The target was the molybdenum cofactor biosynthesis protein MoaE from Cyanobacteriota.

Target sequence: MSTAIRLPEHPFDPLAVLSDWGRNDAGQAQFIGRVRGTGVDGAPLRGLWLEQYPAMTKAVLRTLCREELTRHGACAALVWHRVGALAVGETIVLVATAADGRGQALASCQAILESLKQRAPFWKKELGHTSERWVSGNRPYGMKVAAPSAESKISG

Starting minibinder sequence: MEYYQRKLDELAARFRRIMKQLAELEKLGDPDVTAFTMEVLFEFKPLFNEITMEIDKPNPSVAELDRQVKEAQEFLSRARAILNEYKEKHGVN

Predicted complex (target, then binder):
Amino acid sequence: MSTAIRLPEHPFDPLAVLSDWGRNDAGQAQFIGRVRGTGVDGAPLRGLWLEQYPAMTKAVLRTLCREELTRHGACAALVWHRVGALAVGETIVLVATAADGRGQALASCQAILESLKQRAPFWKKELGHTSERWVSGNRPYGMKVAAPSAESKISG
Amino acid sequence: MEYYQRKLDELAARFRRIMKQLAELEKLGDPDVTAFTMEVLFEFKPLFNEITMEIDKPNPSVAELDRQVKEAQEFLSRARAILNEYKEKHGVN
């Protein structure tokens, strides 16, 4: 079981990343998410600002990927997720999975995408032509699985 | 509601500065700093999100937004104080 996690600050080519990953499993699934031209309210966008903290986020993503690979019987996952400023049309995220069967590859890819939306600690700001706005979206609010605060030993 | 977006900008800037300083302290290898950094990261997110969710309601409450902003501000003040304790522990100004 293998995971490859990256959080690049600069644009990347998801097809080149997939080629370099070089998996030869019988099944592979992938998803490429890109910046939409309109915001959640329908207004035109220049882009997005994605705030996150790579060291902590990588650990969370690795855990999420391993859980879903195990649950769905898949062999490997790759997640590349942008941080920083993105222009419209740029790739936000690439998720890929590899497995012996098509069903395991497809199901694990979908499950990892849902887990990212629910559990990954991302902050998103929509960049409009005249204004910028922080947006809620699918936040890990109310989700406690990856939070380390119960084990914090600041005073101990 | 534009006022509260500006408050979110201010909160994000304060949070970013704290996380940048924590990232530098993490290079010293103290596991307590790493654990505290995770605590700040995951506990601030819900406080920030409450504000964005209230702004996007059909009928946002100014009183609730004021309370949520104050709570987030107070969290960052406490996090800054603890960060300063770590800086002193490691001889950093």
């Amino acid at each position: 079981m293998s995971t490859a996690i990256r959080l690049p600050e600069h644009p990347f080519d998801p097809l080149a990343v997939l080629s370099d990953w070089g998996r030869n499993d019988a099944g592979q699934a992938q998803f490429i998410g890109r910046v939409r031209g309109t915001g959640v309210d329908g207004a035109p966008l220049r882009g997005l600002w994605l705030e996150q903290y790579p060291a902590m986020t990588k650990a969370v993503l690795r855990t999420l990927c391993r859980e879903e690979l195990t649950r769905h019987g898949a062999c490997a996952a790759l997640v590349w997720h942008r941080v920083g400023a993105l222009a419209v049309g740029e790739t936000i995220v690439l998720v890929a999975t590899a497995a012996d069967g098509r069903g395991q590859a497809l199901a694990s890819c979908q499950a990892i995408l849902e887990s990212l939306k629910q559990r990954a600690p991302f902050w998103k700001k929509e960049l409009g032509h005249t204004s910028e706005r922080w947006v809620s979206g699918n936040r890990p609010y109310g989700m406690k699985v990856a939070a380390p605060s119960a084990e914090s030993k600041i005073s101990g | 509601m534009e006022y509260y977006q500006r408050k979110l900008d201010e909160l994000a800037a304060r949070f970013r500065r704290i996380m940048k300083q924590l990232a530098e302290l993490e290079k010293l290898g103290d596991p307590d700093v790493t654990a505290f950094t995770m605590e700040v990261l995951f506990e601030f997110k819900p406080l920030f999100n409450e504000i964005t969710m209230e702004i996007d309601k059909p009928n946002p409450s100014v009183a609730e937004l004021d309370r949520q902003v104050k709570e987030a501000q107070e969290f960052l003040s406490r996090a800054r104080a603890i960060l300063n304790e770590y800086k002193e522990k490691h001889g950093v100004n």

Every structure and every effect on binding described here was computed, not measured in an experiment.

## Step 1: Phe36Val and Met38Leu

We began on the binder's second helix with Phe36Val and Met38Leu, and predicted binding was essentially unchanged. Leucine lay against the target's Met56 as methionine had, one greasy side chain standing in for another. Position 36, previously without a steady partner, only grazed target Lys153 and Ile154. Binder Asp32 and Glu39 also reached that stretch, to no evident benefit. The starting design remained the current lead.

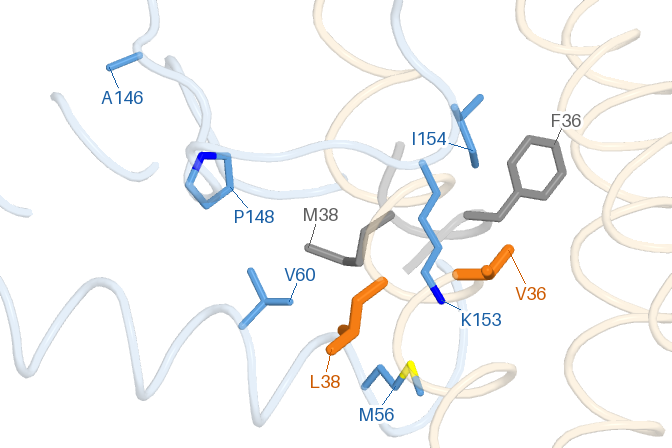
Met38Leu and Phe36Val, with old side chains gray, new ones orange, and target residues including Met56, Val60, Lys153 and Ile154 blue. Each close-up shows one of several predicted models, with close polar atoms joined by dashes; the text goes by what most predictions agree on, which may be fewer bonds.

## Step 2: Arg16Glu

Arg16Glu, on the first helix, was disfavored by the calculation. The arginine had formed a salt bridge with the target's Glu51, and glutamate could not replace that positive charge. The variant could not be placed reliably on the target, so the lost bridge was only the likely cause.

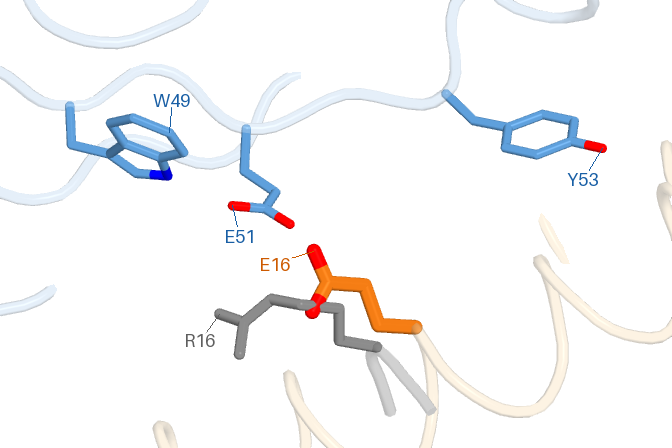
Arg16Glu beside target Trp49, Glu51 and Tyr53.

## Step 3: Asp9Met and Phe48Val

With Asp9Met and Phe48Val together, predicted binding was sharply reduced. The binder's Asp9, on the first helix, had made a salt bridge to target Lys125 and a hydrogen bond to Trp134. Its Phe48, on the second, had rested against target Trp123 and Trp134. No dependable arrangement emerged, and the missing charge, the missing ring or both could have been responsible.

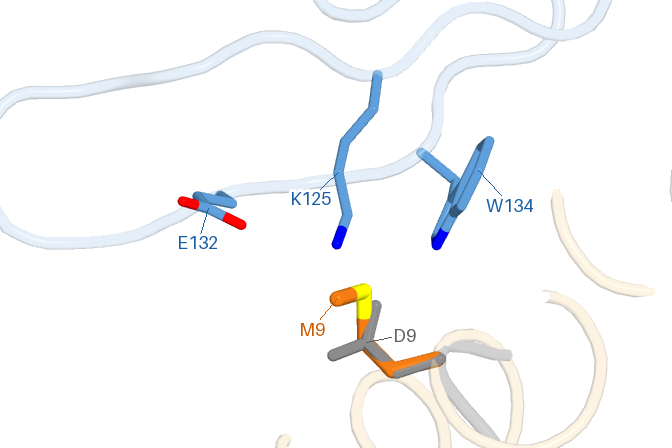
Asp9Met, overlaid on the earlier design's pose, near target Lys125, Glu132 and Trp134.

## Step 4: Met19Leu

Met19Leu left predicted binding about where it was. Either side chain reached from the first helix to the target's Tyr53, suggesting that both suited that ring. The binder shifted and its Glu39 picked up hydrogen bonds to the backbone of target Lys153 and Ile154, but the swap was not kept.

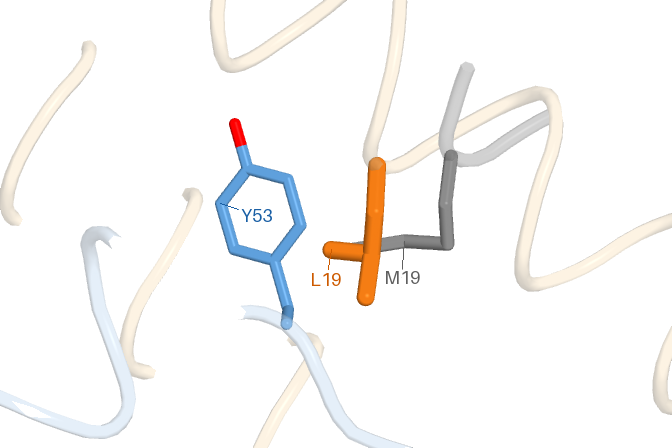
Met19Leu next to target Tyr53.

## Step 5: Phe48Tyr and Thr52Val

The next pair, Phe48Tyr and Thr52Val, badly underperformed in silico. In the current lead, Phe48 met both target tryptophans, while Thr52, a helical turn away, touched target Trp134 and Ser136. One swap added a hydroxyl and the other removed one. Either might have upset the fit, but the modelled complex was too uncertain to say.

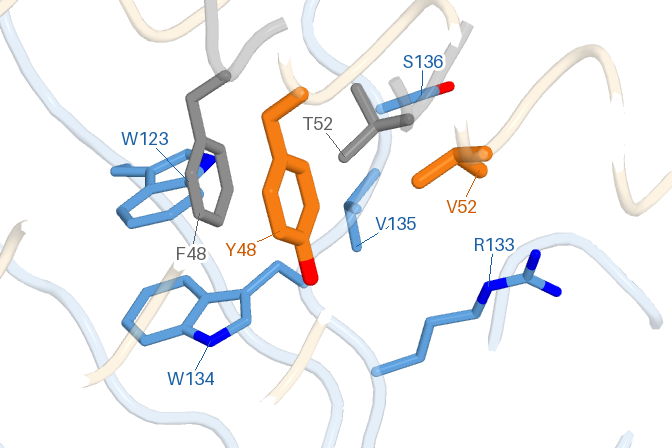
Phe48Tyr and Thr52Val with target Trp123, Trp134 and Ser136.

## Step 6: Asp9Phe

On its own, Asp9Phe was expected to reduce affinity. The new ring leaned on target Lys125, Glu132 and Trp134, and contacts appeared elsewhere, including one from binder Phe42 to target Arg119. However, the aspartate's salt bridge and hydrogen bond were gone. Extra packing apparently did not repay the loss of those polar interactions.

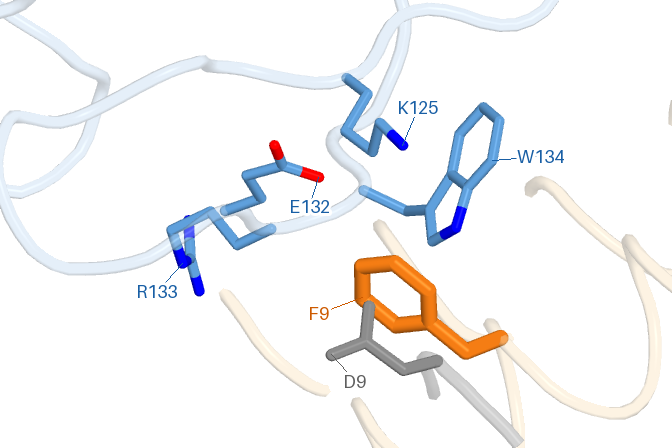
Asp9Phe among target Lys125, Glu132, Arg133 and Trp134.

## Step 7: Arg16Leu

The calculation strongly disfavored Arg16Leu. Leucine offered no charge to the target's Glu51, and no trustworthy binding geometry was found. Since this neutral residue fared even worse than glutamate, losing the arginine seemed costly even without any repulsion.

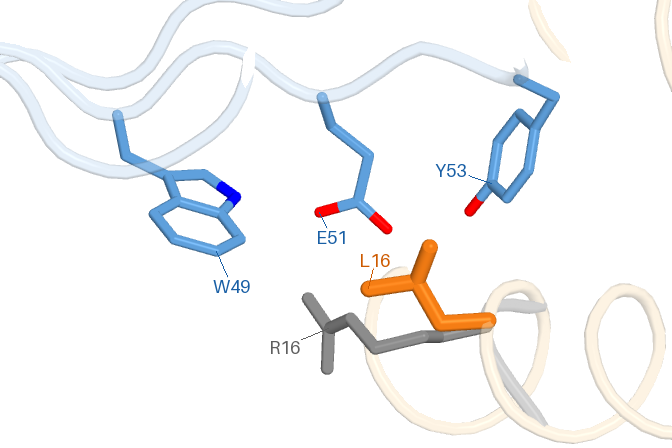
Arg16Leu, superimposed on the earlier design's pose, with target Trp49, Glu51 and Tyr53.

## Step 8: Arg16Lys and Thr52Trp

Combining Arg16Lys with Thr52Trp greatly reduced predicted binding. Lysine kept the charge but may have lacked arginine's reach toward target Glu51, while tryptophan may have crowded the threonine's spot beside target Trp134 and Ser136. The binder's placement was unresolved, and neither swap could be singled out.

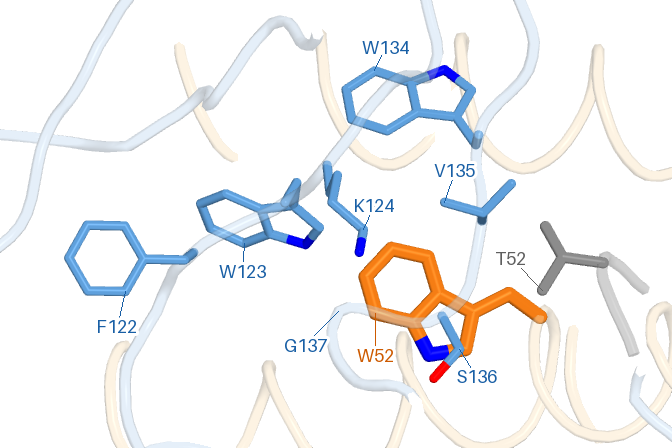
Thr52Trp near target Trp123, Trp134, Val135 and Ser136.

## Step 9: Glu43Asp and Phe48Ile

Glu43Asp with Phe48Ile underperformed the current lead in silico. Binder position 43 had no stable contact before or after. At 48, isoleucine kept target Trp123 but lost Trp134, and the binder shifted. That loss was the more plausible cause, since a broad, flat ring could span two tryptophans more easily than a short, branched chain.

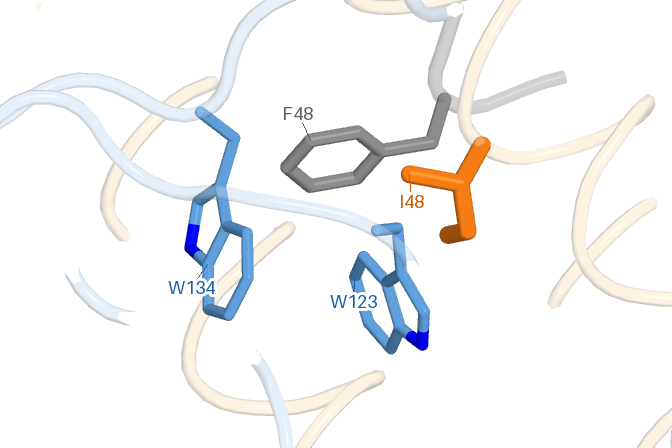
Phe48Ile with target Trp123 and Trp134.

## Step 10: Leu8Phe

Predicted binding was reduced by Leu8Phe. The leucine, on the first helix, had sat against target Trp134. A larger, stiffer ring perhaps did not fit there, though the model gave no reliable picture of where it went.

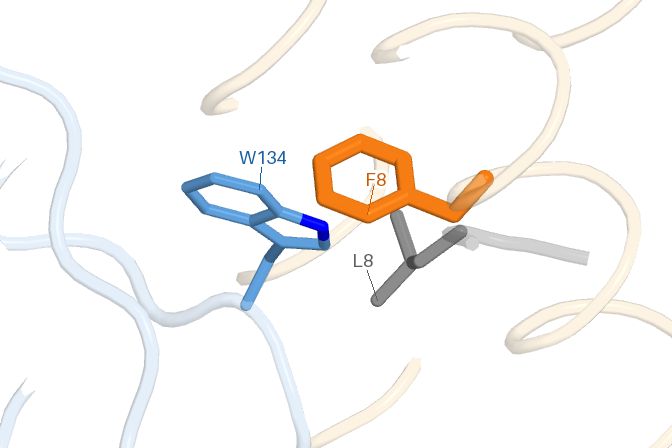
Leu8Phe beside target Trp134.

## Step 11: Arg16Asp

Arg16Asp was expected to lower affinity. Like glutamate, aspartate could not form the salt bridge to target Glu51, and the binder's position became uncertain. All the single swaps here thus pointed to the value of the arginine.

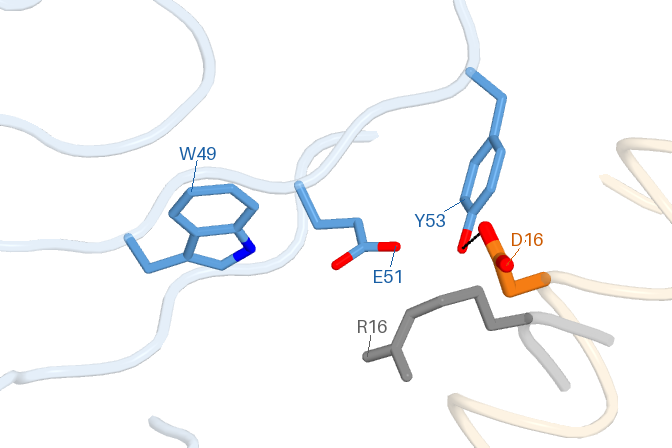
Arg16Asp near target Trp49, Glu51 and Tyr53.

## Step 12: Glu50Pro

Glu50Pro made no real difference to predicted binding. Neither residue steadily touched the target, although the binder moved so that its Met19, instead of Met38, met target Met56. Proline usually strains a helix, so this tie was no assurance that the second helix would tolerate it. The swap was left behind.

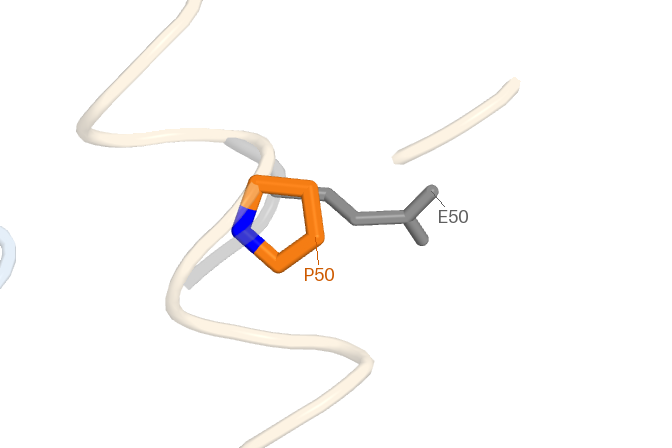
Glu50Pro, with the old binder laid onto the new pose and no target residue close enough to draw.

## Step 13: Asp56Lys

The charge reversal Asp56Lys was heavily disfavored by the calculation. This second-helix aspartate had formed a salt bridge with target Arg133, and lysine presumably turned attraction into repulsion, though no well-defined complex was available to check. The starting design was still the current lead.

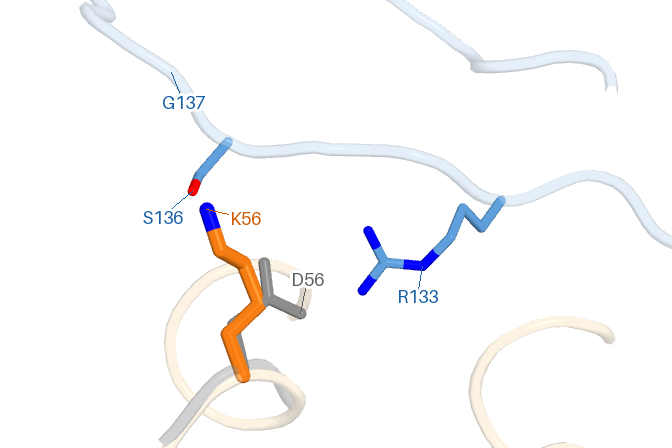
Asp56Lys, laid onto the earlier design's pose, with target Arg133, Ser136 and Gly137.

## Step 14: Ala12Met and Met38Trp

With Ala12Met and Met38Trp, predicted binding was greatly improved. On the first helix, alanine had touched only target Trp134, whereas methionine also reached Glu51 and Trp123. On the second, tryptophan kept the contact with target Met56 and spread onto Ala59, Val60 and Pro148. Both larger side chains probably buried hydrophobic surface that had been left uncovered, but their shares could not be separated. This variant became the current lead.

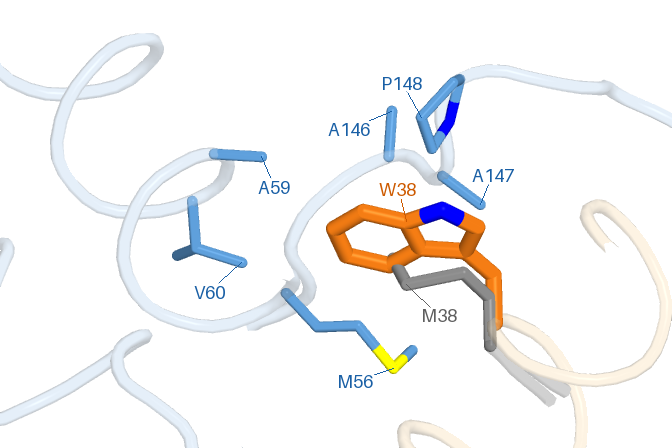
Met38Trp with target Met56, Ala59, Val60 and Pro148.

## Step 15: Met12Tyr and Arg16Met

Against that new lead, Met12Tyr with Arg16Met underperformed in silico. Tyrosine kept position 12's partners and added a hydrogen bond to target Glu51. But Met16 gave up the salt bridge to that glutamate and merely brushed target Tyr53, while binder Phe15, Met19 and Leu41 each lost some packing. The hydrogen bond seemingly could not compensate, and both swaps were dropped.

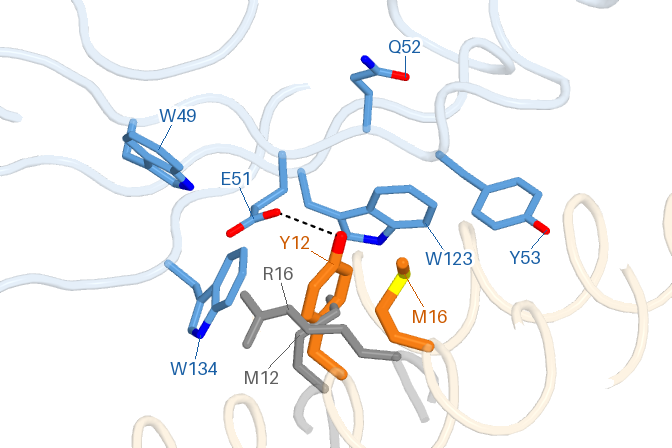
Met12Tyr and Arg16Met among target Glu51, Tyr53, Trp123 and Trp134.

## Step 16: Ala23Ile

Ala23Ile was expected to enhance affinity. Alanine, further along the first helix, had made no lasting contact. Isoleucine reached the target's Tyr53, and binder Leu41 regained its contact with the same ring. Fuller hydrophobic cover of that tyrosine probably explained the gain, and the swap joined the current lead.

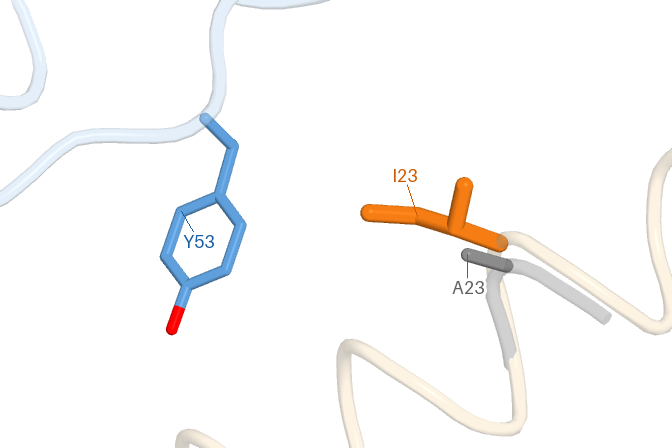
Ala23Ile next to target Tyr53.

## Step 17: Pro46Arg

Pro46Arg outperformed the current lead in silico and was carried forward. Neither residue consistently touched the target, so direct contacts did not explain it. The binder did shift, and removing a proline may have let the second helix settle better, although adding one at position 50 had made little difference.

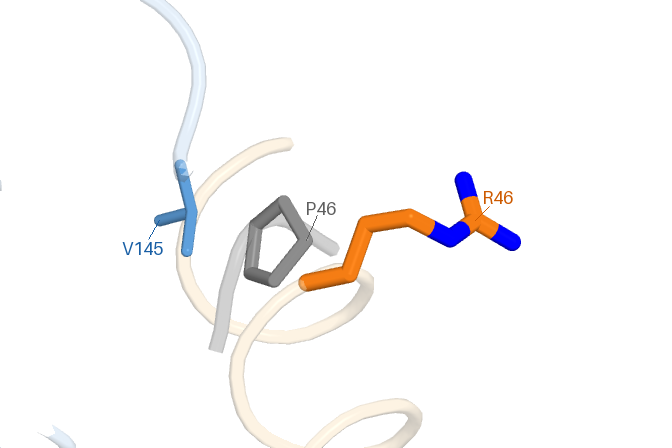
Pro46Arg with target Val145.

## Step 18: Met53Gln

After Met53Gln, predicted binding was effectively unchanged. Both side chains only skimmed target Ser136 and Arg139 from the second helix, probably too lightly for their polarity to matter. The current lead kept its methionine.

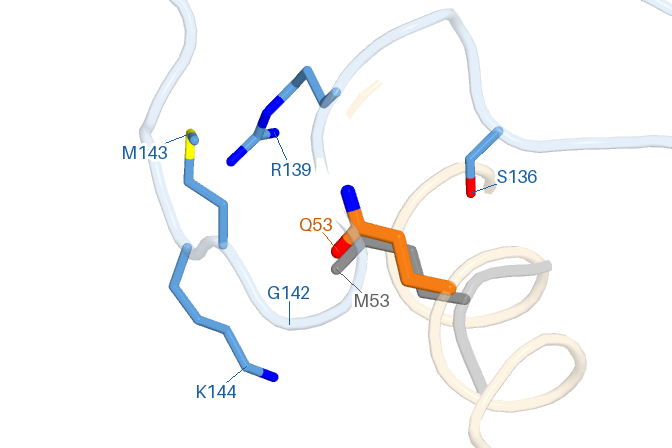
Met53Gln near target Ser136 and Arg139.

## What the predictions favored

The best design overall carried Ala12Met, Ala23Ile, Met38Trp and Pro46Arg. It far outperformed the start in silico, with a confidently modelled interface.

Final sequence: MEYYQRKLDELMARFRRIMKQLIELEKLGDPDVTAFTWEVLFEFKRLFNEITMEIDKPNPSVAELDRQVKEAQEFLSRARAILNEYKEKHGVN

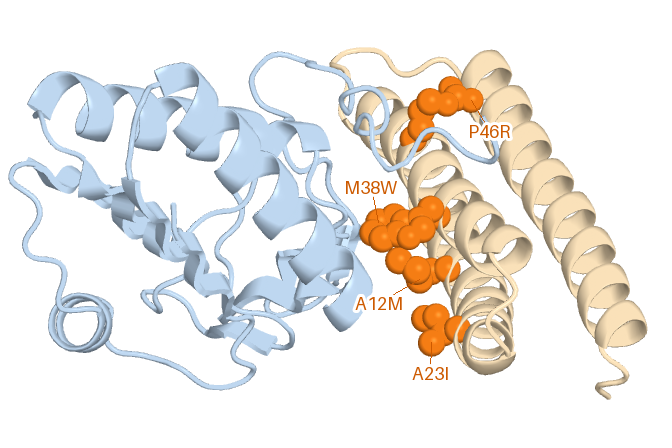
The whole final complex, with the target pale blue, the binder pale orange and side chains that differ from the start as orange spheres.

The predictions favored a binder that covered the target's Trp123 and Trp134 with well-fitted side chains: leucine at 8, methionine at 12, phenylalanine at 15, 44 and 48, and a small threonine at 52. Hydrophobic residues at binder positions 15, 19, 23 and 41 surrounded target Tyr53, with leucine as acceptable as methionine at 19. A broad tryptophan at 38, favored together with Met12, covered the target helix bearing Met56, Ala59 and Val60.

Around this core, the calculation preferred matched charges: binder Asp9 with target Lys125, binder Arg16 with target Glu51, and binder Asp56 with target Arg133. The binder's Gln5 and Lys45, never varied, hydrogen-bonded to the target backbone at Trp134 and Phe122, respectively. At 46, arginine was preferred to proline despite having no steady partner.

The predictions argued against removing or reversing those paired charges, even in exchange for more packing, and against phenylalanine at 8. Every variant that replaced binder Phe48 or Thr52 was also disfavored, though each carried a second swap. Added bulk was favored where it reached more hydrophobic surface and left the salt bridges intact.